Side-chain swaps in a nanobody against a Flavobacteriaceae rhodanese domain-containing protein

The nanobody covered a patch of helices and neighbouring loops on a rhodanese domain-containing protein from Flavobacteriaceae, where exposed leucine and isoleucine side chains lay among charged and polar ones. Every structure here was predicted and every binding outcome was inferred from those predictions, with nothing measured.

Target sequence: MKPIYLGVFLVLLMSCSTFYQDHVTLLEAPEFQKQISESDALQLIDVRTLKEFKEGAITGAVNMNLNDDDFQKQLATLDKEKPVYVYCRTGIRSKDATIIMAENGFEEIYELSGGYRSYKKD

Starting nanobody: DVQLVESGGGVVQPGGSLRLSCVASGYAVSDLIVGWYRQAPGKEREKVAHILRDGGANYADSAKGRFTISRDESKNTVYLQMNSLRPEDTAAYYCRALAVDSLARYWGQGTLVTVSS

The predicted pose of the binder on its target:
């Protein structure tokens, strides 16, 4: 039996939900805004459709439509060891996106609670 | 607790089509991230496609243009329509469901697809 299988099995047993919780942080809009405004090498990802993105987006965001066939390949353009900030319209799509990102090796993921709706200006 | 039952595998000639079904129970399929995976003899299991809760689909390069993942909520079923089948598509095909609220992962028992002339 290869030791790789034993190691992978132990890791999976220990921490599937714990691993996600350790790597994904849900932020309310004020803290999300503060953190992205202070980032030197911002990775801010809008997982909405291109149409939604063109109608209004957070400054500095890059559109990577979650429903695009190439979404996982587009993640390869990001640095997985640096923070990534992710949002959608209301938080539903961005939750799914954070799961995919964590499965693809991202170590520090910040999600906007309530999505773009909660972020938009008064 | 989620149970997944795959069906629709079989033997088919190159260029043929098969539709795989994954019937879920214990959870609404619209609340799951569902993927199809395959494992050929002597190879590691690989993702073929997934469908997200909002219906967004994503495909491995080997599947693009030939395979389509879809969901029928009224039957609590996810399908993989496989067209233009090739001998290298021969594998055991597995359905995986991820329950987003618990992060729990569930696997079916698999269905065998053989593409041979």
């Amino acid at each position: 039996m290869k030791p790789i299988y034993l190691g992978v099995f132990l890791v999976l047993l220990m921490s599937c939900s714990t691993f996600y919780q350790d790597h994904v942080t849900l932020l309310e809009a004020p803290e999300f805004q503060k953190q992205i405004s202070e980032s030197d090498a911002l990775q801010l990802i809008d997982v909405r459709t291109l149409k939604e993105f063109k109608e209004g987006a957070i400054t500095g965001a890059v559109n990577m439509n979650l429903n695009d066939d190439d979404f996982q390949k587009q993640l390869a353009t990001l640095d997985k060891e640096k923070p990534v900030y992710v949002y959608c319209r209301t938080g539903i799509r961005s939750k799914d996106a954070t799961i995919i990102m964590a499965e693809n090796g991202f170590e520090e993921i910040y999600e906007l609670s309530g999505g773009y709706r909660s972020y938009k200006k008064d | 607790d989620v149970q997944l039952v795959e069906s629709g595998g079989g033997v088919v000639q190159p260029g043929g089509s098969l539709r795989l079904s994954c019937v879920a129970s214990g959870y609404a399929v619209s609340d799951l991230i569902v993927g199809w995976y395959r494992q050929a003899p002597g190879k590691e299991r690989e993702k073929v496609a997934h469908i997200l809760r909002d219906g967004g689909a994503n495909y491995a390069d080997s599947a693009k243009g030939r395979f389509t993942i879809s969901r029928d909520e009224s039957k609590n079923t996810v399908y993989l329509q496989m067209n233009s089948l090739r001998p290298e598509d021969t594998a055991a095909y597995y359905c995986r469901a991820l329950a987003v609220d618990s992060l729990a992962r569930y696997w079916g028992q698999g269905t065998l697809v053989t593409v041979s002339s």

Residues were numbered sequentially along each chain, without an antibody scheme. At the start, the binder's CDR1 met target D96, CDR2 reached the target's L66 to D69 loop as well as I92 and D96, and CDR3 lay mainly along target K95, I99 and E103. Framework residues made polar contacts with target D70, Q72 and K73. Each round made a swap in the parent sequence, meaning the best design up to that point, and was compared with it.

Round 1. With Y59W in the binder's CDR2, computed binding went down. The tyrosine had only grazed target D69, yet the tryptophan variant could not be placed reliably on the target. So light a contact did not explain the drop, although the larger ring may have been hard to accommodate beside the target loop. Y59 stayed.

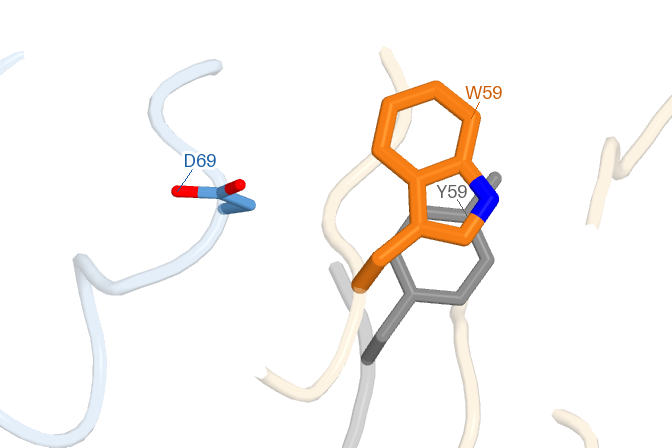
Binder swap Y59W beside target D69, with the old side chain in gray, the new one in orange and the target in blue. Each close-up shows one of several predicted models, with close polar atoms joined by dashes; only those that persist from model to model count as bonds in the text.

Round 2. L52P, also in CDR2, gave a poorer predicted binder and was dropped. The leucine had rested against target L66 in a nonpolar pairing, and with proline no dependable binding arrangement emerged. Proline has less reach and restricts the backbone, and either property could have disturbed that pairing.

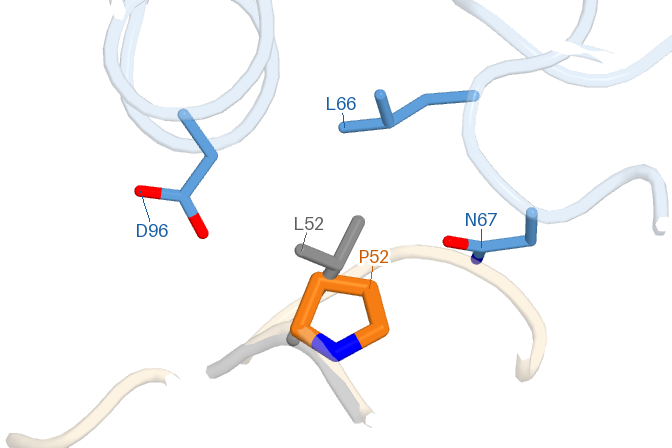
L52P laid onto the parent's pose, with target L66, N67 and D96.

Round 3. The CDR2 swap N58D left computed binding about the same. Asparagine had hydrogen bonded to the backbone of target D68 and D69 and leaned on D69. Aspartate instead lay against target Q72 and bonded to its backbone, while binder K64 lost its salt bridge to target D70. The new negative charge may have been pushed away from the acidic loop, with gains and losses roughly cancelling. The parent sequence kept N58.

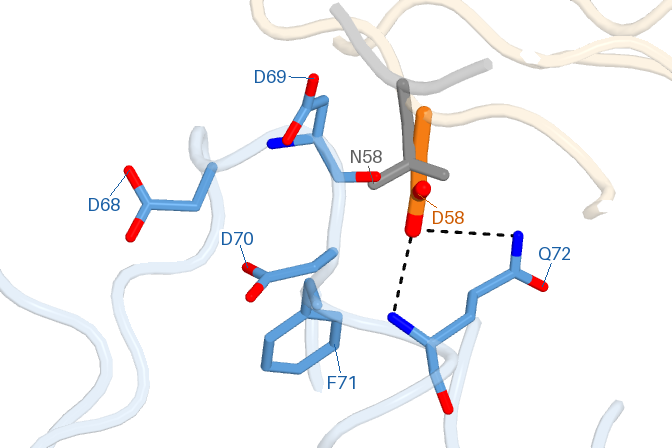
N58D with target D68, D69, D70, F71 and Q72.

Round 4. After R96L in CDR3, computed binding was essentially unchanged. The arginine's salt bridge to target E103 gave way to a faint leucine contact. Elsewhere, binder K47 settled against target Q72, and binder L103 lost its packing with target I99. This salt bridge appeared dispensable, perhaps because binder R105 also paired with E103. The swap was not carried forward.

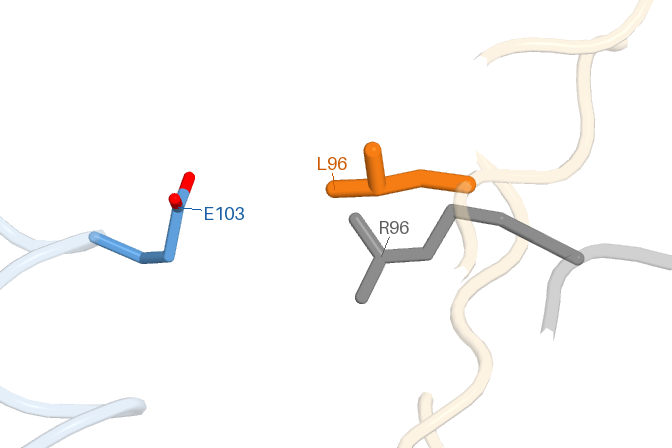
R96L next to target E103.

Round 5. Computed binding went down with L52G in CDR2. Glycine removed the side chain that had met target L66, and the modelled complex became uncertain. Together with the proline result, this suggested that the position needed a substantial nonpolar side chain, though added backbone flexibility could also have contributed. Leucine was retained.

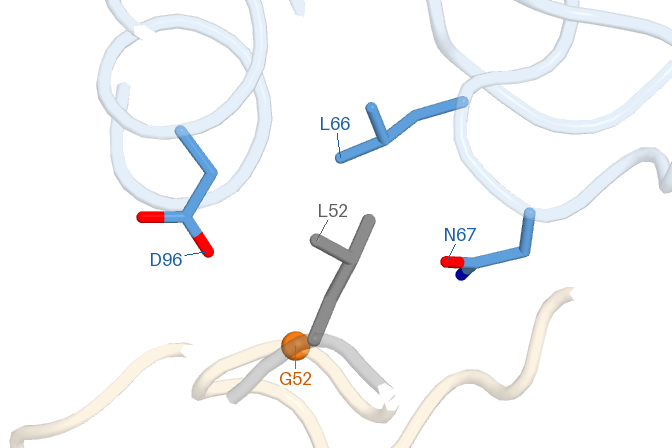
L52G with target L66, N67 and D96.

Round 6. I33V in CDR1 made the nanobody a poorer predicted binder. Isoleucine had packed against target D96, whereas the valine variant had no well-defined position on the target. Valine keeps the branched, nonpolar character but is one carbon smaller, so reach toward the target helix probably mattered. The parent sequence stood.

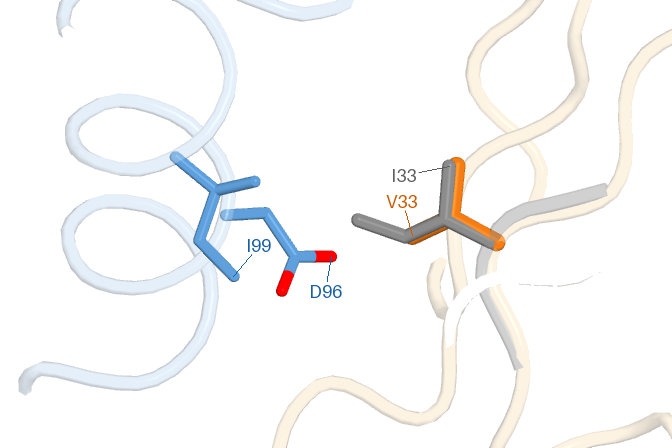
I33V superimposed on the parent's pose, with target D96 and I99.

Round 7. The CDR3 swap R96H sent computed binding down and was discarded. Arginine had paired with target E103, and with histidine the complex could not be modelled with confidence. Loss of the salt bridge alone was an unlikely cause, since leucine had been tolerated here. The rigid, polar ring may have suited its surroundings less well than either flexible chain.

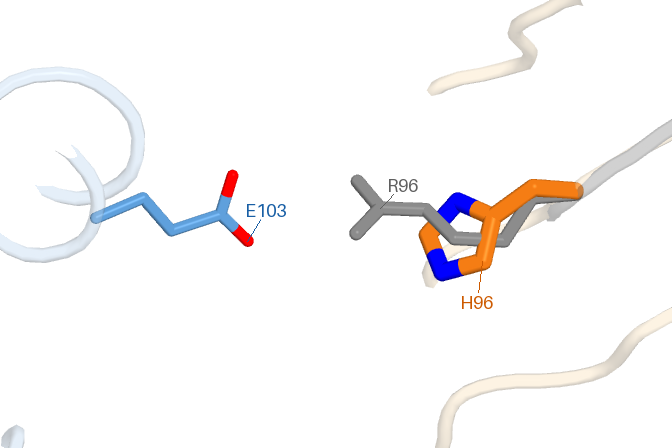
R96H laid onto the parent's pose, beside target E103.

Round 8. With Y59M in CDR2, computed binding went up. Methionine only brushed target D69, just as tyrosine had, so this contact did not account for the gain. A slim, flexible chain may have fitted more easily than a ring, which would agree with the poorer result for tryptophan. M59 entered the parent sequence.

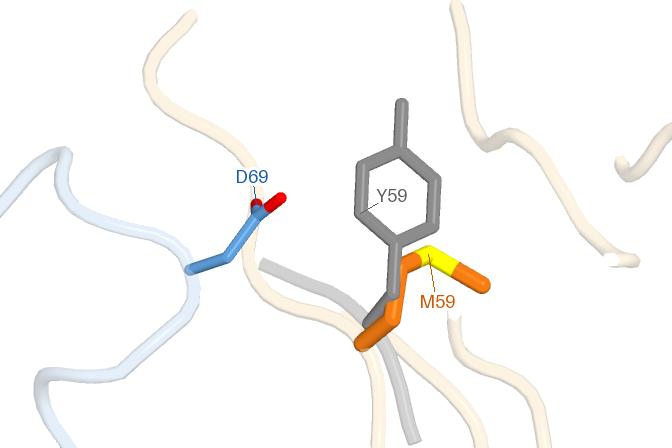
Y59M next to target D69.

Round 9. A57S in CDR2 was neither a better nor a poorer predicted binder. Alanine and serine both made only glancing contact with target N67 and D69, and the added hydroxyl found no steady hydrogen bond to the target. Binder H50 lost the packing it had with target Q72 in the parent, at no evident cost. A57 was kept.

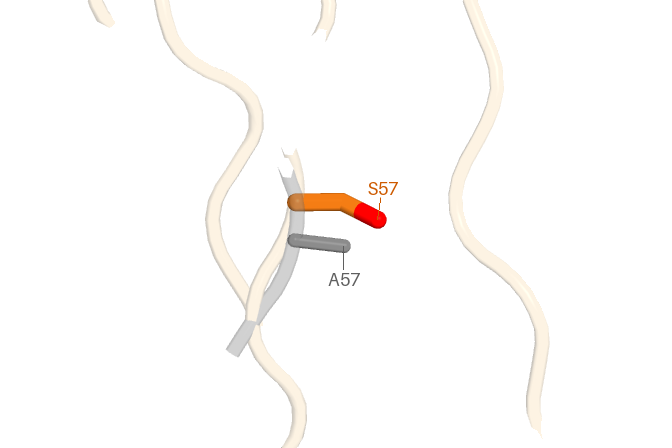
A57S, with no target residue close enough to be drawn.

Round 10. Computed binding went down sharply with D54Y in CDR2. Aspartate had hydrogen bonded to target N67, and the tyrosine variant yielded no trustworthy placement. A small acidic group probably suited this spot, close to both N67 and the target's positively charged R93, much better than a bulky neutral ring did. D54 remained.

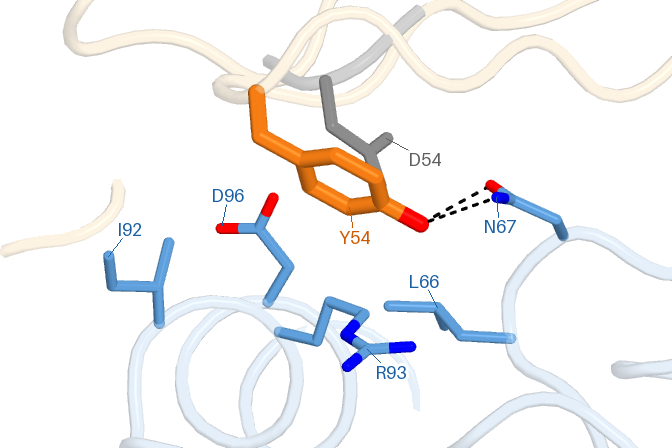
D54Y among target L66, N67, I92, R93 and D96.

Round 11. I33V, now made in the parent sequence carrying M59, gave a far poorer predicted binder. In this parent the CDR1 isoleucine lay against both target D96 and I99, and shortening it again left the binding geometry unresolved. The same direction in both backgrounds strengthened the inference that isoleucine's full length was needed. The swap was set aside.

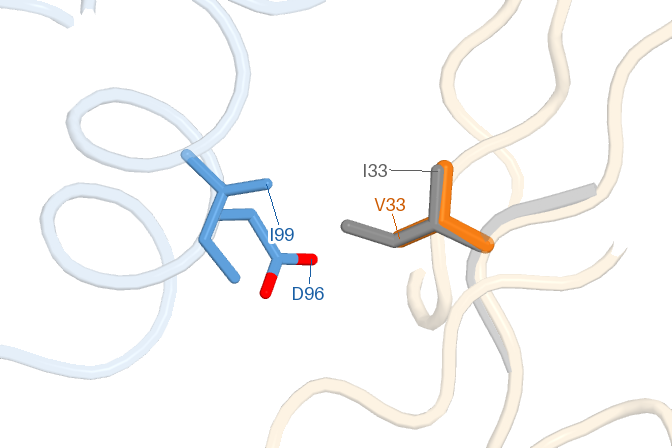
I33V overlaid on the parent's pose, near target D96 and I99.

Round 12. V100K in CDR3 took computed binding a long way down. Valine had nestled against target K95 and I99, but with lysine no reliable complex was predicted. A positive charge beside target K95 may have been repelled, and the long chain was probably a poor substitute for a compact nonpolar group against I99. Valine stayed.

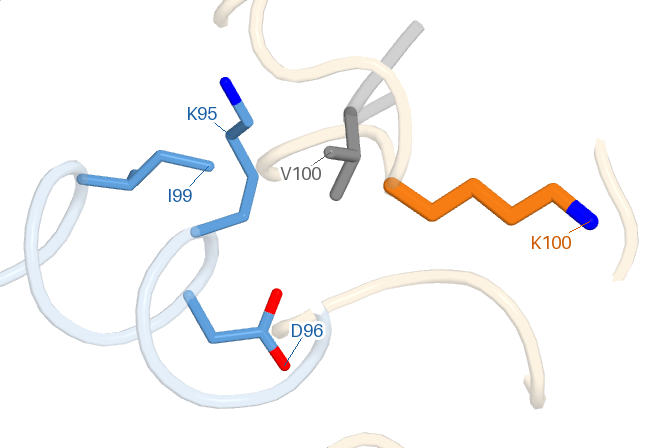
V100K with target K95, D96 and I99.

Round 13. V100F, at the same position, was a much poorer predicted binder and was not kept. Valine's fit against target K95 and I99 gave way to an uncertain placement of the nanobody. Phenylalanine is uncharged, so repulsion could not explain both results here. Both replacements were larger than valine, which pointed to limited room as a shared cause.

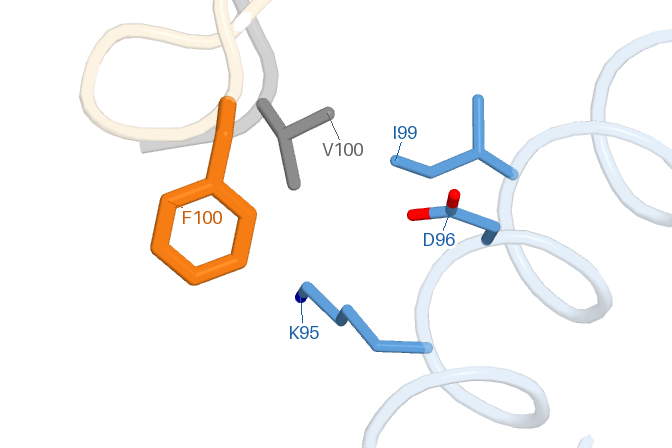
V100F laid onto the parent's pose, with target K95, D96 and I99.

Round 14. After I33F in CDR1, computed binding went down steeply. Isoleucine had fitted against target D96 and I99, while the phenylalanine variant found no convincing seat. Nonpolar character was apparently not enough, and a broad, flat ring may have crowded the helix surface. The parent sequence was unchanged.

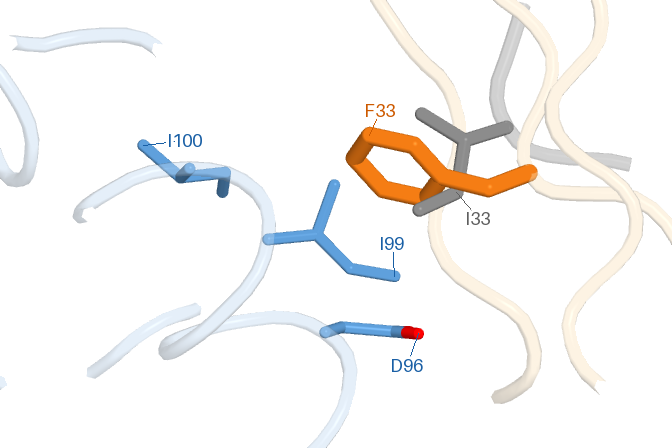
I33F with target D96, I99 and I100.

Round 15. The CDR1 swap I33D produced a far poorer predicted binder, with no dependable model of the complex. Aspartate would have put a negative charge next to target D96 and removed the nonpolar surface that met target I99. Smaller, larger and charged replacements had now all fared worse, suggesting that both shape and chemistry counted. I33 was retained.

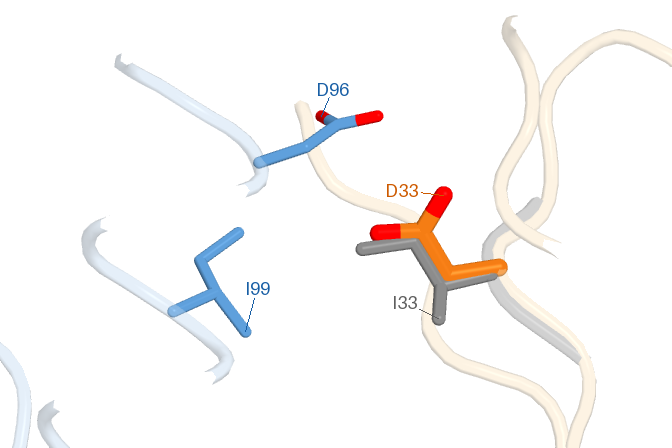
I33D superimposed on the parent's pose, with target D96 and I99.

Round 16. With L52F in CDR2, computed binding went up by a wide margin. Leucine had contacted target L66 and I100 in this parent, and phenylalanine kept both while also reaching target D96. Nearby, binder D54 gained packing with target R93, binder N58 a hydrogen bond to the backbone of target L66, and binder M59 firmer contact with target D69. Binder H50 lost its packing with target Q72. The ring probably filled the space between target loop and helix more completely and helped seat CDR2, which glycine and proline were too small to do. F52 joined M59 in the parent sequence.

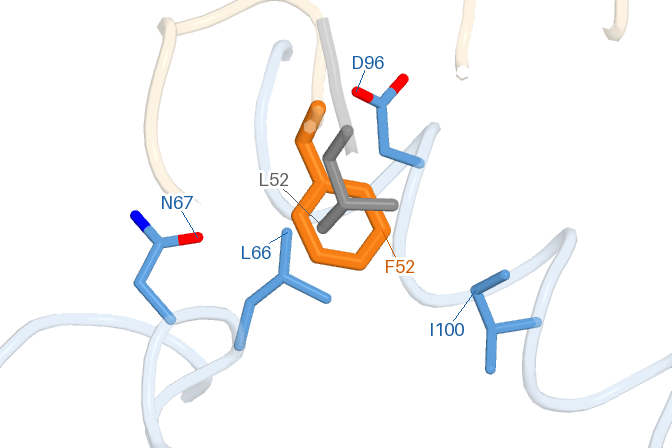
L52F among target L66, N67, D96 and I100.

Round 17. R53S in CDR2 was a much poorer predicted binder. Arginine had packed against target D96, formed a salt bridge with it and hydrogen bonded to the backbone of target I92. Serine lost all of these, though it kept the position's main-chain hydrogen bond to D96 and added another through its hydroxyl. Binder D54 also lost its bond to target N67 and its packing with target R93, while binder I33 gained contact with target I100. Arginine's length and charge seemed to hold this part of the loop in place, and R53 stayed.

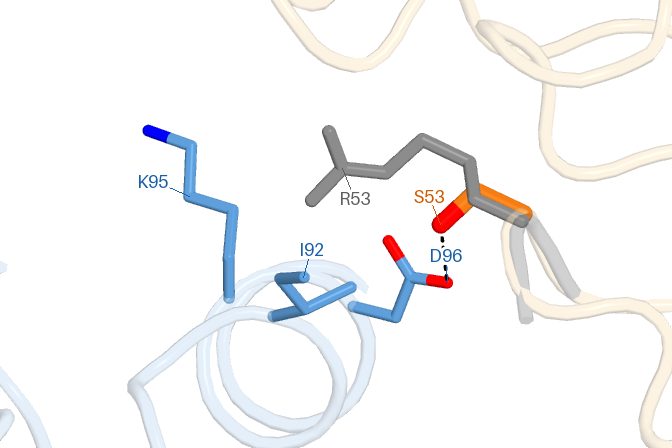
R53S with target I92, K95 and D96.

Round 18. Computed binding went up with V34H in CDR1. Neither valine nor histidine touched the target consistently. Elsewhere, binder K47 gained packing against target Q72, and binder N58 lost its packing against target D69. These shifts did not clearly explain the gain, which may have come indirectly through the positioning of neighbouring residues. H34 was carried forward.

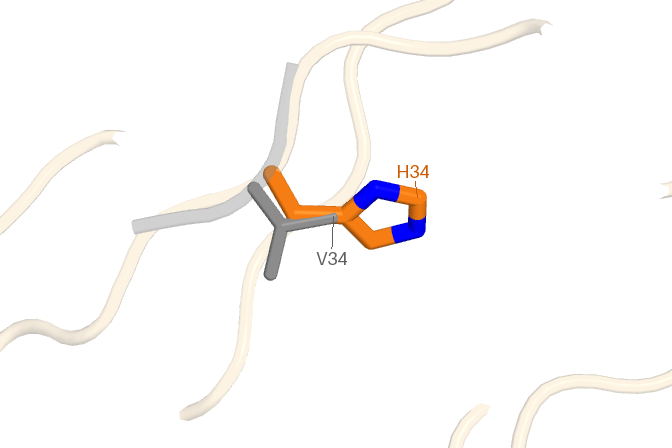
V34H, with no target residue near enough to be shown.

The best design overall combined V34H, L52F and Y59M. It was a far better predicted binder than the starting nanobody, and its interface was modelled with confidence.

Final nanobody: DVQLVESGGGVVQPGGSLRLSCVASGYAVSDLIHGWYRQAPGKEREKVAHIFRDGGANMADSAKGRFTISRDESKNTVYLQMNSLRPEDTAAYYCRALAVDSLARYWGQGTLVTVSS

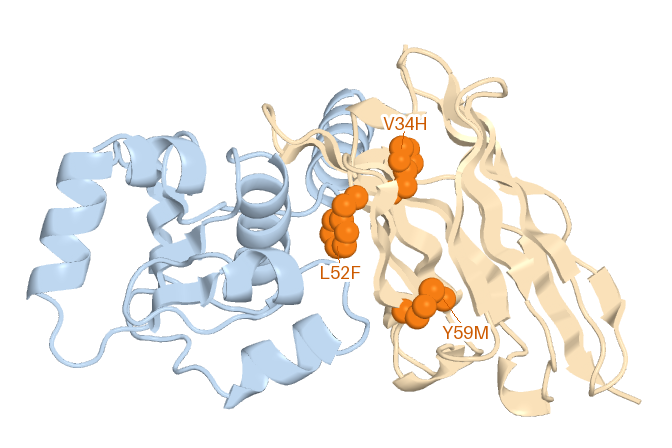
The whole final complex, with the target in pale blue, the binder in pale orange and the side chains that differ from the start as orange spheres.

Against this target, the predictions favored closely fitted nonpolar side chains flanked by charged anchors. In the binder's CDR2, that meant a large nonpolar ring at 52 against target L66, D96 and I100, a long positive arginine at 53 for target D96 and the I92 backbone, and a small acidic residue at 54 beside target N67 and R93. Along the target helix bearing D96 and I99, they favored branched nonpolar residues of just the right size: isoleucine at binder position 33 and valine at 100.

Methionine was preferred to the aromatic rings at binder position 59, and histidine to valine at 34, for less certain reasons. The binder tolerated serine at 57, aspartate at 58 and leucine at 96 without predicted gain. Binder L98 and L103 against target I99, binder R105 against target E103, and the framework's polar contacts were also part of the final interface, but no swap tested them directly. The predictions argued against glycine or proline at binder position 52, serine at 53, a bulky ring at 54, histidine at 96, larger side chains at 100, and a shorter, aromatic or acidic residue at 33.